# Design review: a nanobody against a bacterial peroxiredoxin

This site on a bacterial thioredoxin-dependent peroxiredoxin mixes small helix residues, nonpolar strand side chains, acidic loops and exposed backbone. A binder has to cover the nonpolar parts while compensating any polar group that it cuts off from water.

Target sequence: MPLKPGDPAPDFSLPDGNGNPVNLKDFRGKWVVLYFYPRDNTPGCTTEACGFRDAYADYEASDVVVLGVSTDDAKSHTKFTTKYNLPFPLLTDADGAVSTAYESYGLKKFMGKEYMGISRNTFLIDPDGKIAKVYLKVKPDNHAAQILEDLAALRA

Starting nanobody (VHH): QVQLQESGGGLVQPGGSLRLSCAASGSSFIIALAGWYRQDPGKGRELVALINYRGETEYAGSVKGRFTISRDNAKNTVYLEMSSLKPEDTAVYYCNAYALGRSRRVEAFWGQGTQVTVSS

Predicted complex (target, then binder):
């Protein structure tokens, strides 16, 4: 099913870097920025994560939760989090099932190699657990700031 | 509980054609993403083709133009039409499907595989 504003956000329970389950349903009452990214410790993914880190005080002030999702394991996520001082959870979608539910998993080609991978997409989820906005093929620069602007407009 | 069953493999001469089927069975699900993979002995599985719930398709470069993936939602079946077969297409072919259940949660499933042999 294509995800569009007003649709219920696909549910999930995914482990964080400590192996603890993070459940989407636990964030009812808060806005959720759920972003999918290809791989820890790559330039684009680092730029994107650091953008969310640098804007995190504004996200907290707006009662917004940030969650990152990739197929990287908990050890890789912990290293990435520690290296860049990321103040939000990175979740492991080992088989790509949650990413598939968010239309963010498919064939990727890099340096002549073909593999299954995660697309750089972001979903803004409202306090009722519904999709409020979809960002496809995200460019990492200024993404965190753009979401804050869009959120202000949606709350207006 | 979704179960996947492949069929349609066999022996074919170079240049020949085969149609693989992957029948999905179970209660209350939608196939969100399905695909075919293939594997030679001693190697990892190689992605061949994908089809999403909208019918949009993607193909590995090695099979593009020769293979066609399709789906029949009424039968919960995914197909791989293979034409202009080459000896390097010889492999066990596996169906993979990501199924969306009532809980709006997606799970991944694999079939047991079907052998395709292209030999003169």
């Amino acid at each position: 099913m294509p995800l569009k504003p007003g649709d219920p956000a696909p549910d999930f329970s995914l482990p964080d870097g400590n192996g603890n389950p993070v459940n989407l349903k636990d964030f009812r009452g808060k806005w959720v920025v759920l972003y999918f990214y290809p791989r820890d410790n790559t330039p684009g993914c680092t730029t994107e994560a650091c953008g969310f880190r640098d804007a995190y005080a504004d996200y907290e002030a707006s009662d917004v939760v940030v969650l990152g999702v990739s197929t990287d394991d908990a050890k890789s996520h912990t290293k990435f989090t520690t290296k860049y001082n990321l103040p939000f959870p990175l979740l492991t979608d080992a088989d790509g099932a949650v990413s598939t539910a968010y239309e963010s998993y498919g064939l990727k080609k890099f340096m002549g190699k073909e593999y299954m991978g995660i697309s750089r997409n972001t979903f803004l989820i409202d306090p009722d657990g519904k999709i409020a906005k979809v960002y496809l093929k995200v460019k990492p620069d200024n993404h965190a700031a753009q979401i804050l602007e869009d959120l202000a407009a949606l709350r207006a | 509980q979704v179960q996947l069953q492949e069929s349609g493999g066999g022996l074919v001469q170079p240049g020949g054609s085969l149609r693989l089927s992957c029948a999905a069975s179970g209660s209350s699900f939608i196939i969100a993403l399905a695909g075919w993979y293939r594997q030679d002995p001693g190697k990892g599985r190689e992605l061949v083709a994908l089809i999403n719930y909208r019918g949009e398709t993607e193909y590995a470069g090695s099979v593009k133009g020769r293979f066609t993936i399709s789906r029949d939602n009424a039968k919960n079946t995914v197909y791989l039409e293979m034409s202009s077969l080459k000896p390097e297409d010889t492999a066990v072919y596996y169906c993979n499907a990501y199924a969306l259940g009532r809980s709006r949660r997606v799970e991944a499933f694999w079939g047991q595989g079907t052998q395709v042999t292209v030999s003169s």

Nothing here is measured experimentally: structures and binding effects alike are computational predictions. Numbering is sequential along each chain and follows no antibody scheme. Each replacement is made in the working design, the best binder predicted so far.

## Alanine in place of Val106

The binder's Val106, in CDR3, rests against the target's helix residues Ala97, Thr100 and Ala101. What happens to predicted binding with alanine here is that it drops sharply, so valine stays.

The variant cannot be placed reliably on the target, leaving no new contacts to interpret. Losing two methyl groups plausibly removes a close fit against the helix.

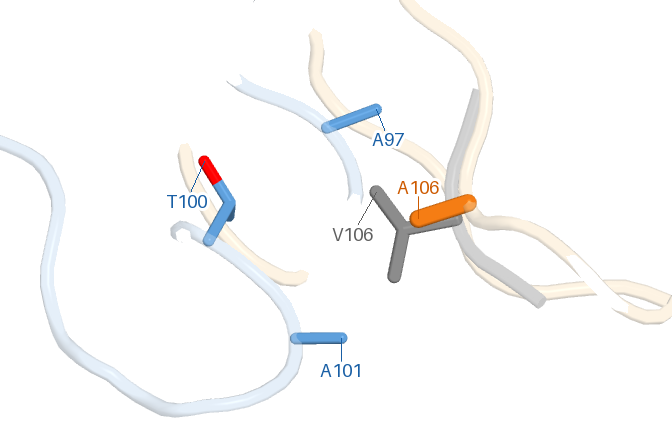
Alanine (orange) in place of Val106 (gray), overlaid on the earlier pose, with target Ala97, Thr100 and Ala101 in blue. Each close-up shows one of several predicted models, with close polar atoms joined by dashes; the text goes by what most predictions agree on, which may be fewer bonds.

## Lysine in place of Tyr53

In CDR2, Tyr53 lies against the target's Met1, Pro2 and Glu103, hydrogen-bonding to Glu103 and the Met1 backbone. In silico, the lysine variant's affinity improves greatly, and it becomes the working design.

Lysine only grazes Met1 and Glu103, and the binder's Arg104 loses a hydrogen bond to the backbone of target Pro8. These contacts do not explain the gain, although a positive charge near Glu103 may contribute.

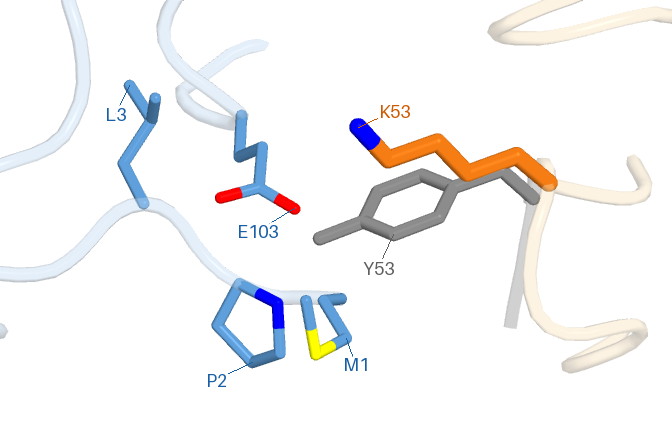
Lysine in place of Tyr53, with target Met1, Pro2, Leu3 and Glu103.

## Glutamine in place of Leu50

Leu50 of CDR2 covers the target's strand residues Gly106, Leu107 and Met116. Glutamine here seems to hurt predicted binding badly, and leucine is retained.

Glutamine still meets Gly106 and Leu107 and hydrogen-bonds to the Leu107 backbone, while the binder's Tyr59 gains a backbone hydrogen bond to target Lys109. Contact with Met116 disappears, however. The new bonds probably cannot repay the lost nonpolar packing and the cost of stripping water from an amide.

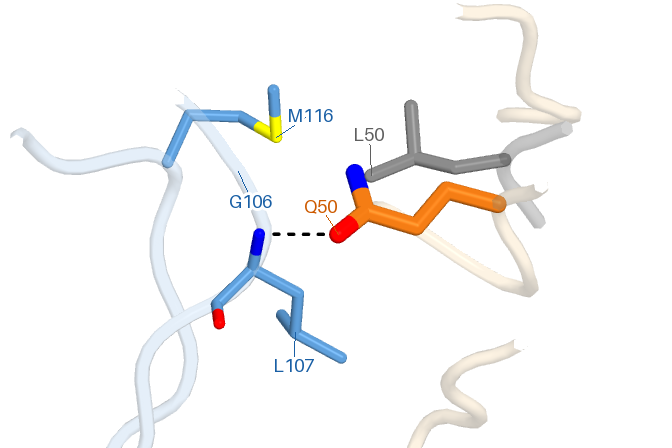
Glutamine in place of Leu50, with target Gly106, Leu107 and Met116.

## Asparagine in place of Arg105

Arg105 of CDR3 leans on the target's Asp11 and Phe12, forming a salt bridge with the aspartate. With asparagine, the binder is expected to hold the target far less avidly, so the replacement is dropped.

Asparagine keeps only a faint contact with Asp11. Short and neutral, it likely lacks both the reach for Phe12 and the charge to pair with the carboxylate.

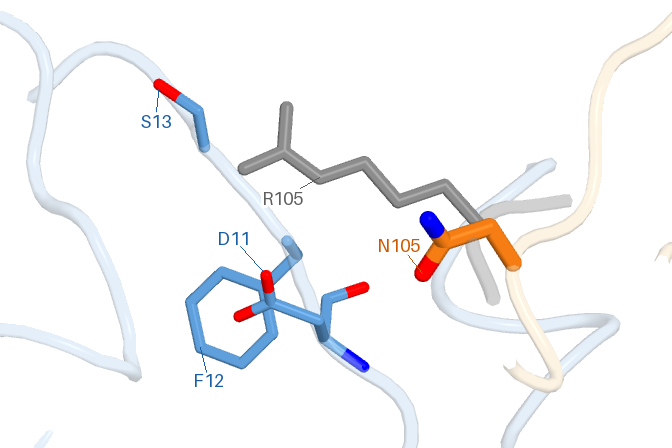
Asparagine in place of Arg105, with target Asp11, Phe12 and Ser13.

## Leucine in place of Arg104

The neighbouring CDR3 residue, Arg104, shares a backbone-to-backbone hydrogen bond with target Asp11 and sits near the like charge of target Arg28. Following its replacement by leucine, the modelled complex shows essentially unchanged binding, and arginine stays.

Leucine preserves the backbone bond, removes the charge and adds contact with target Pro8. Since this brings no clear benefit, the backbone may matter more here than the side chain.

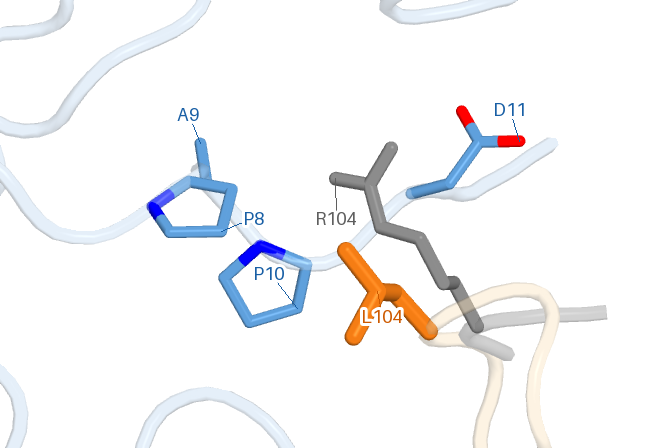
Leucine in place of Arg104, with target Pro8, Ala9, Pro10 and Asp11.

## Tyrosine in place of Arg54

Arg54 of CDR2 touches target Pro2 and forms a salt bridge with target Glu103. With tyrosine here, predicted binding goes up, and Tyr54 joins Lys53 in the working design.

The ring lies against the target's Met1, Pro2 and Glu103, with hydrogen bonds to Glu103 and the Met1 backbone. These are the contacts that Tyr53 makes in the starting nanobody. Broader packing and hydrogen bonding apparently outweigh the salt bridge, perhaps because Lys53 already supplies a positive charge nearby.

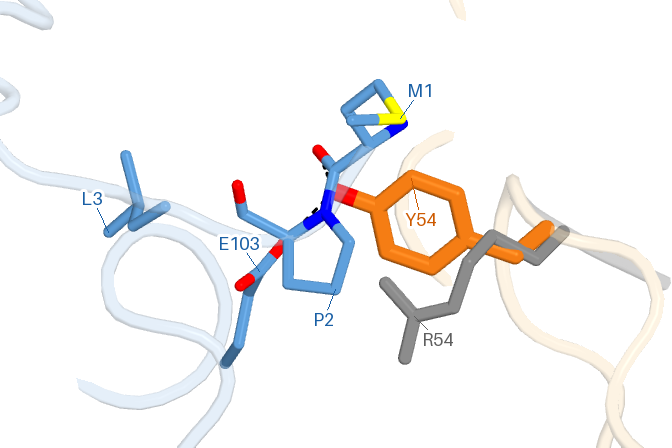
Tyrosine in place of Arg54, with target Met1, Pro2, Leu3 and Glu103.

## Lysine in place of Tyr98

Tyr98 of CDR3 contacts the target's Ala97, Thr100 and Tyr105 and hydrogen-bonds to its Asp95 backbone. The lysine variant's computed affinity declines steeply relative to the working design, which keeps tyrosine.

Lysine reaches the same packing partners plus target Gly96, but the hydrogen bond is gone. Binder Ala108 gains contact with Asp95, while binder Tyr54 and Val106 lose their packing against target Glu103 and Thr100, respectively. A rigid, hydroxyl-tipped ring probably steadies this region better than a flexible, charged chain.

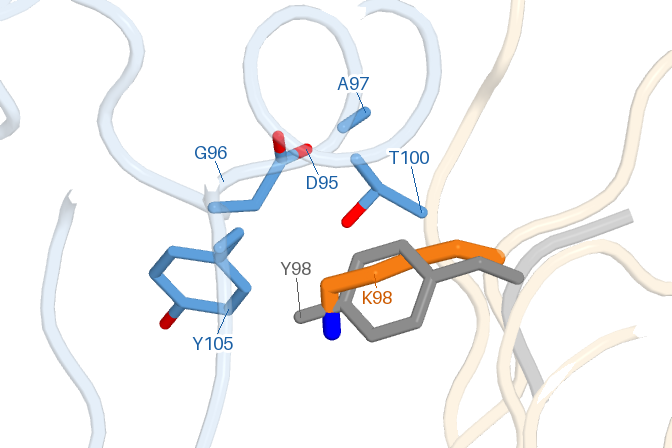
Lysine in place of Tyr98, with target Asp95, Gly96, Ala97, Thr100 and Tyr105.

## Methionine in place of Leu100

The binder's Leu100, in CDR3, has no consistent contact with the target. Methionine seems to help predicted binding and is carried forward with Lys53 and Tyr54.

Methionine itself only brushes target Ala101. Further along CDR3, Ser103 gains a backbone-to-backbone hydrogen bond with target Asp11, and Arg104 settles against target Pro10. The benefit may therefore be indirect, with an unbranched side chain letting the loop seat better.

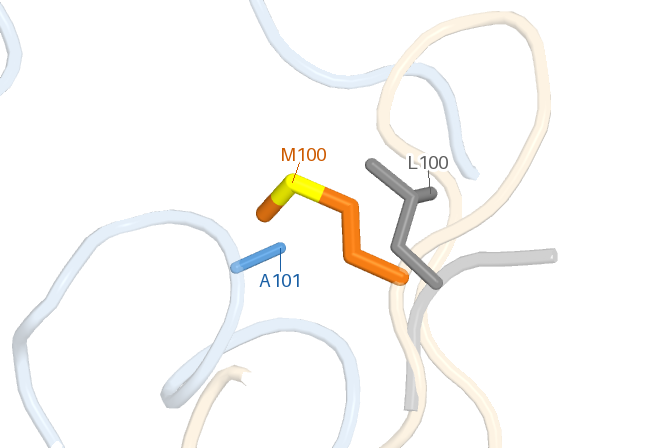
Methionine in place of Leu100, with target Ala101.

## Isoleucine in place of Val106

The binder's Val106 still sits on the target's Ala97, Thr100 and Ala101, and isoleucine lengthens it by one carbon. With this replacement, the binder is predicted to bind much less avidly, so valine remains.

Isoleucine touches the same helix residues, but the binder loses the Ser103 bond to target Asp11, the Arg104 contact with target Pro10, and a salt bridge that Lys53 by now makes with target Glu103. The extra bulk may shift the binder enough to disturb contacts elsewhere.

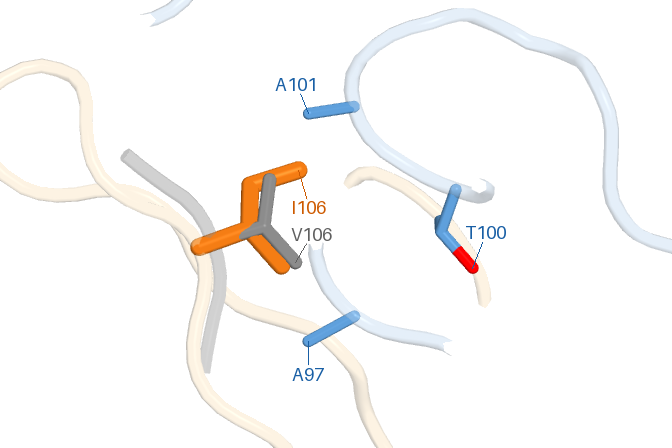
Isoleucine in place of Val106, with target Ala97, Thr100 and Ala101.

## Arginine in place of Tyr59

Tyr59 of CDR2 makes only glancing contact with the target's Leu107, Lys109 and Glu114. Following the change to arginine, the complex shows about the same computed binding, and tyrosine is kept.

Arginine skims the same residues without forming a salt bridge to Glu114. The position is probably too peripheral for either side chain to contribute much.

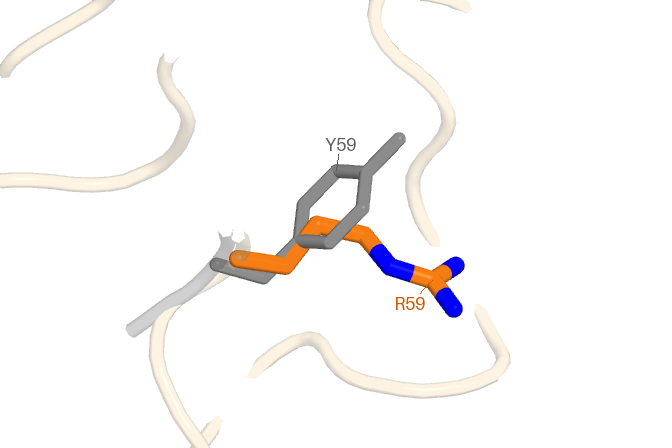
Arginine in place of Tyr59, with no target residue near enough to be drawn.

## Tryptophan in place of Tyr54

The binder's Tyr54 covers target Met1, Pro2 and Glu103, hydrogen-bonding to the first and last. What happens with tryptophan is that predicted binding stays about level, so the working design is unchanged.

Tryptophan keeps the packing but makes neither hydrogen bond. Aromatic coverage may be the main contribution here, or the larger ring may compensate for the missing bonds.

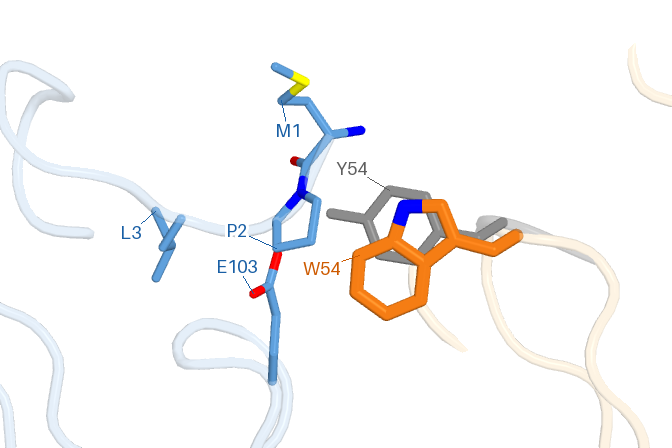
Tryptophan in place of Tyr54, with target Met1, Pro2, Leu3 and Glu103.

## Alanine in place of Val106, in the current working design

This replacement returns in a binder carrying Lys53, Tyr54 and Met100, where Val106 contacts target Ala97, Thr100 and Ala101. In silico, affinity declines relative to the working design, and valine stays.

This time the variant can be placed on the target. Alanine keeps Ala97 and Ala101 but loses Thr100, while binder Arg104 gains contact with target Pro8. This suggests that valine's branches are useful for reaching Thr100.

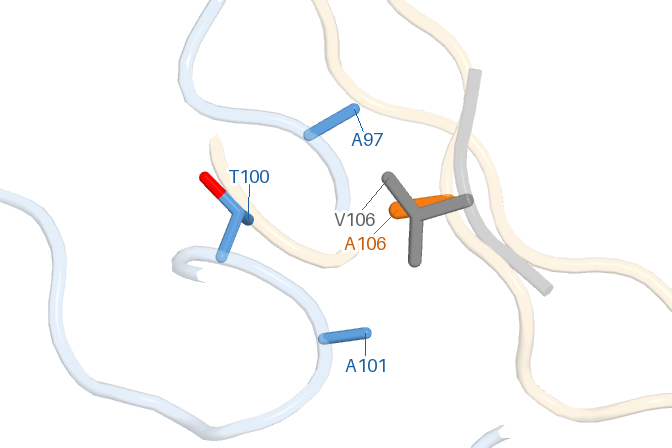
Alanine in place of Val106, with target Ala97, Thr100 and Ala101.

## Phenylalanine in place of Val106

Phenylalanine puts an aromatic ring where the binder's valine meets target Ala97, Thr100 and Ala101. It seems to hurt modelled binding severely and is not kept.

No dependable bound arrangement emerges. Given the isoleucine result, the likely reason is too little room against the helix.

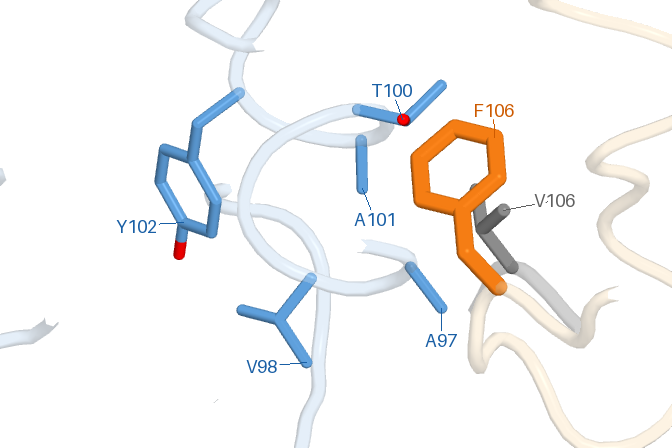
Phenylalanine in place of Val106, overlaid on the earlier pose, with target Ala97, Val98, Thr100, Ala101 and Tyr102.

## Leucine in place of Arg105

The binder's Arg105 continues to pair with target Asp11 and rest on target Phe12. With leucine, the predictions have the binder holding the target less avidly, so arginine is retained.

Leucine hardly reaches Asp11 and loses Phe12 despite being nonpolar. As with asparagine, the result suggests that this spot rewards length and positive charge, though neither design separates the two.

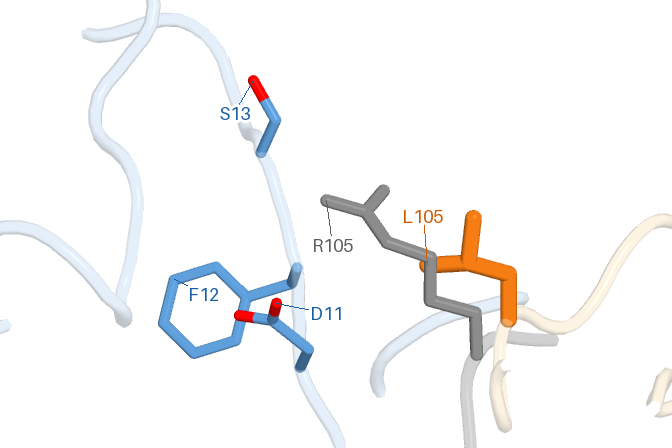
Leucine in place of Arg105, with target Asp11, Phe12 and Ser13.

## Alanine in place of Leu33

Leu33 of CDR1 presses against target Thr100. Following its replacement by alanine, the modelled complex shows greatly impaired binding, and leucine stays.

Alanine scarcely meets Thr100. The binder's Tyr98 also loses contact with target Tyr105, and its Val106 with Thr100. Leucine probably supports these other contacts as well as making its own.

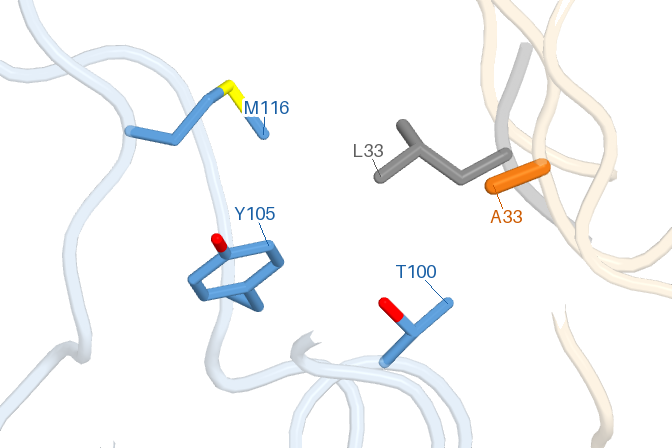
Alanine in place of Leu33, with target Thr100, Tyr105 and Met116.

## The resulting design

The best design carries lysine in place of Tyr53, tyrosine in place of Arg54 and methionine in place of Leu100. It is predicted to bind far better than the starting nanobody, with a confidently modelled interface.

Final sequence: QVQLQESGGGLVQPGGSLRLSCAASGSSFIIALAGWYRQDPGKGRELVALINKYGETEYAGSVKGRFTISRDNAKNTVYLEMSSLKPEDTAVYYCNAYAMGRSRRVEAFWGQGTQVTVSS

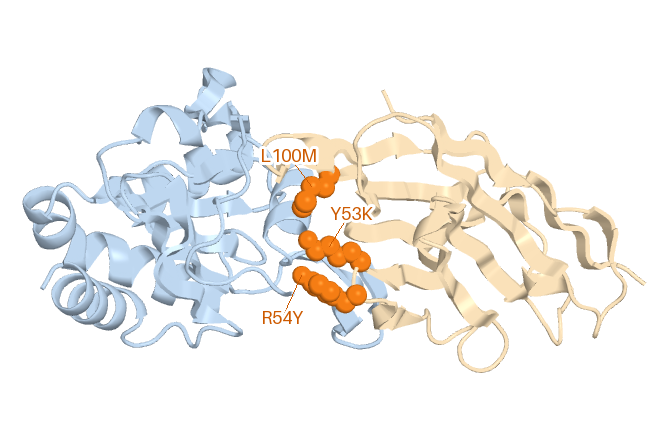
The final complex, with the target pale blue, the binder pale orange and the side chains that differ from the start as orange spheres.

## What this target wants from a binder

Around the target's Ala97, Thr100 and Ala101, the predictions favor a close fit from binder Leu33, Tyr98 and Val106. Valine beats both the smaller and the larger residues tried. Over target Leu107 and Met116 they favor nonpolar Leu50, and at target Asp11 and Phe12 the long, positive Arg105. Binder Leu47, Glu58 and Gly61 also contact the strands but remain untested.

Near the target's N-terminus and Glu103, they favor lysine at binder position 53 and an aromatic ring at 54. Methionine is preferred to leucine at binder position 100, possibly for how it seats CDR3, while positions 59 and 104 each tolerate the one replacement tried.

The predictions argue against shrinking the binder's Leu33, resizing Val106, putting an amide at 50, trading the Tyr98 ring for lysine, or giving up Arg105 for a shorter, neutral side chain.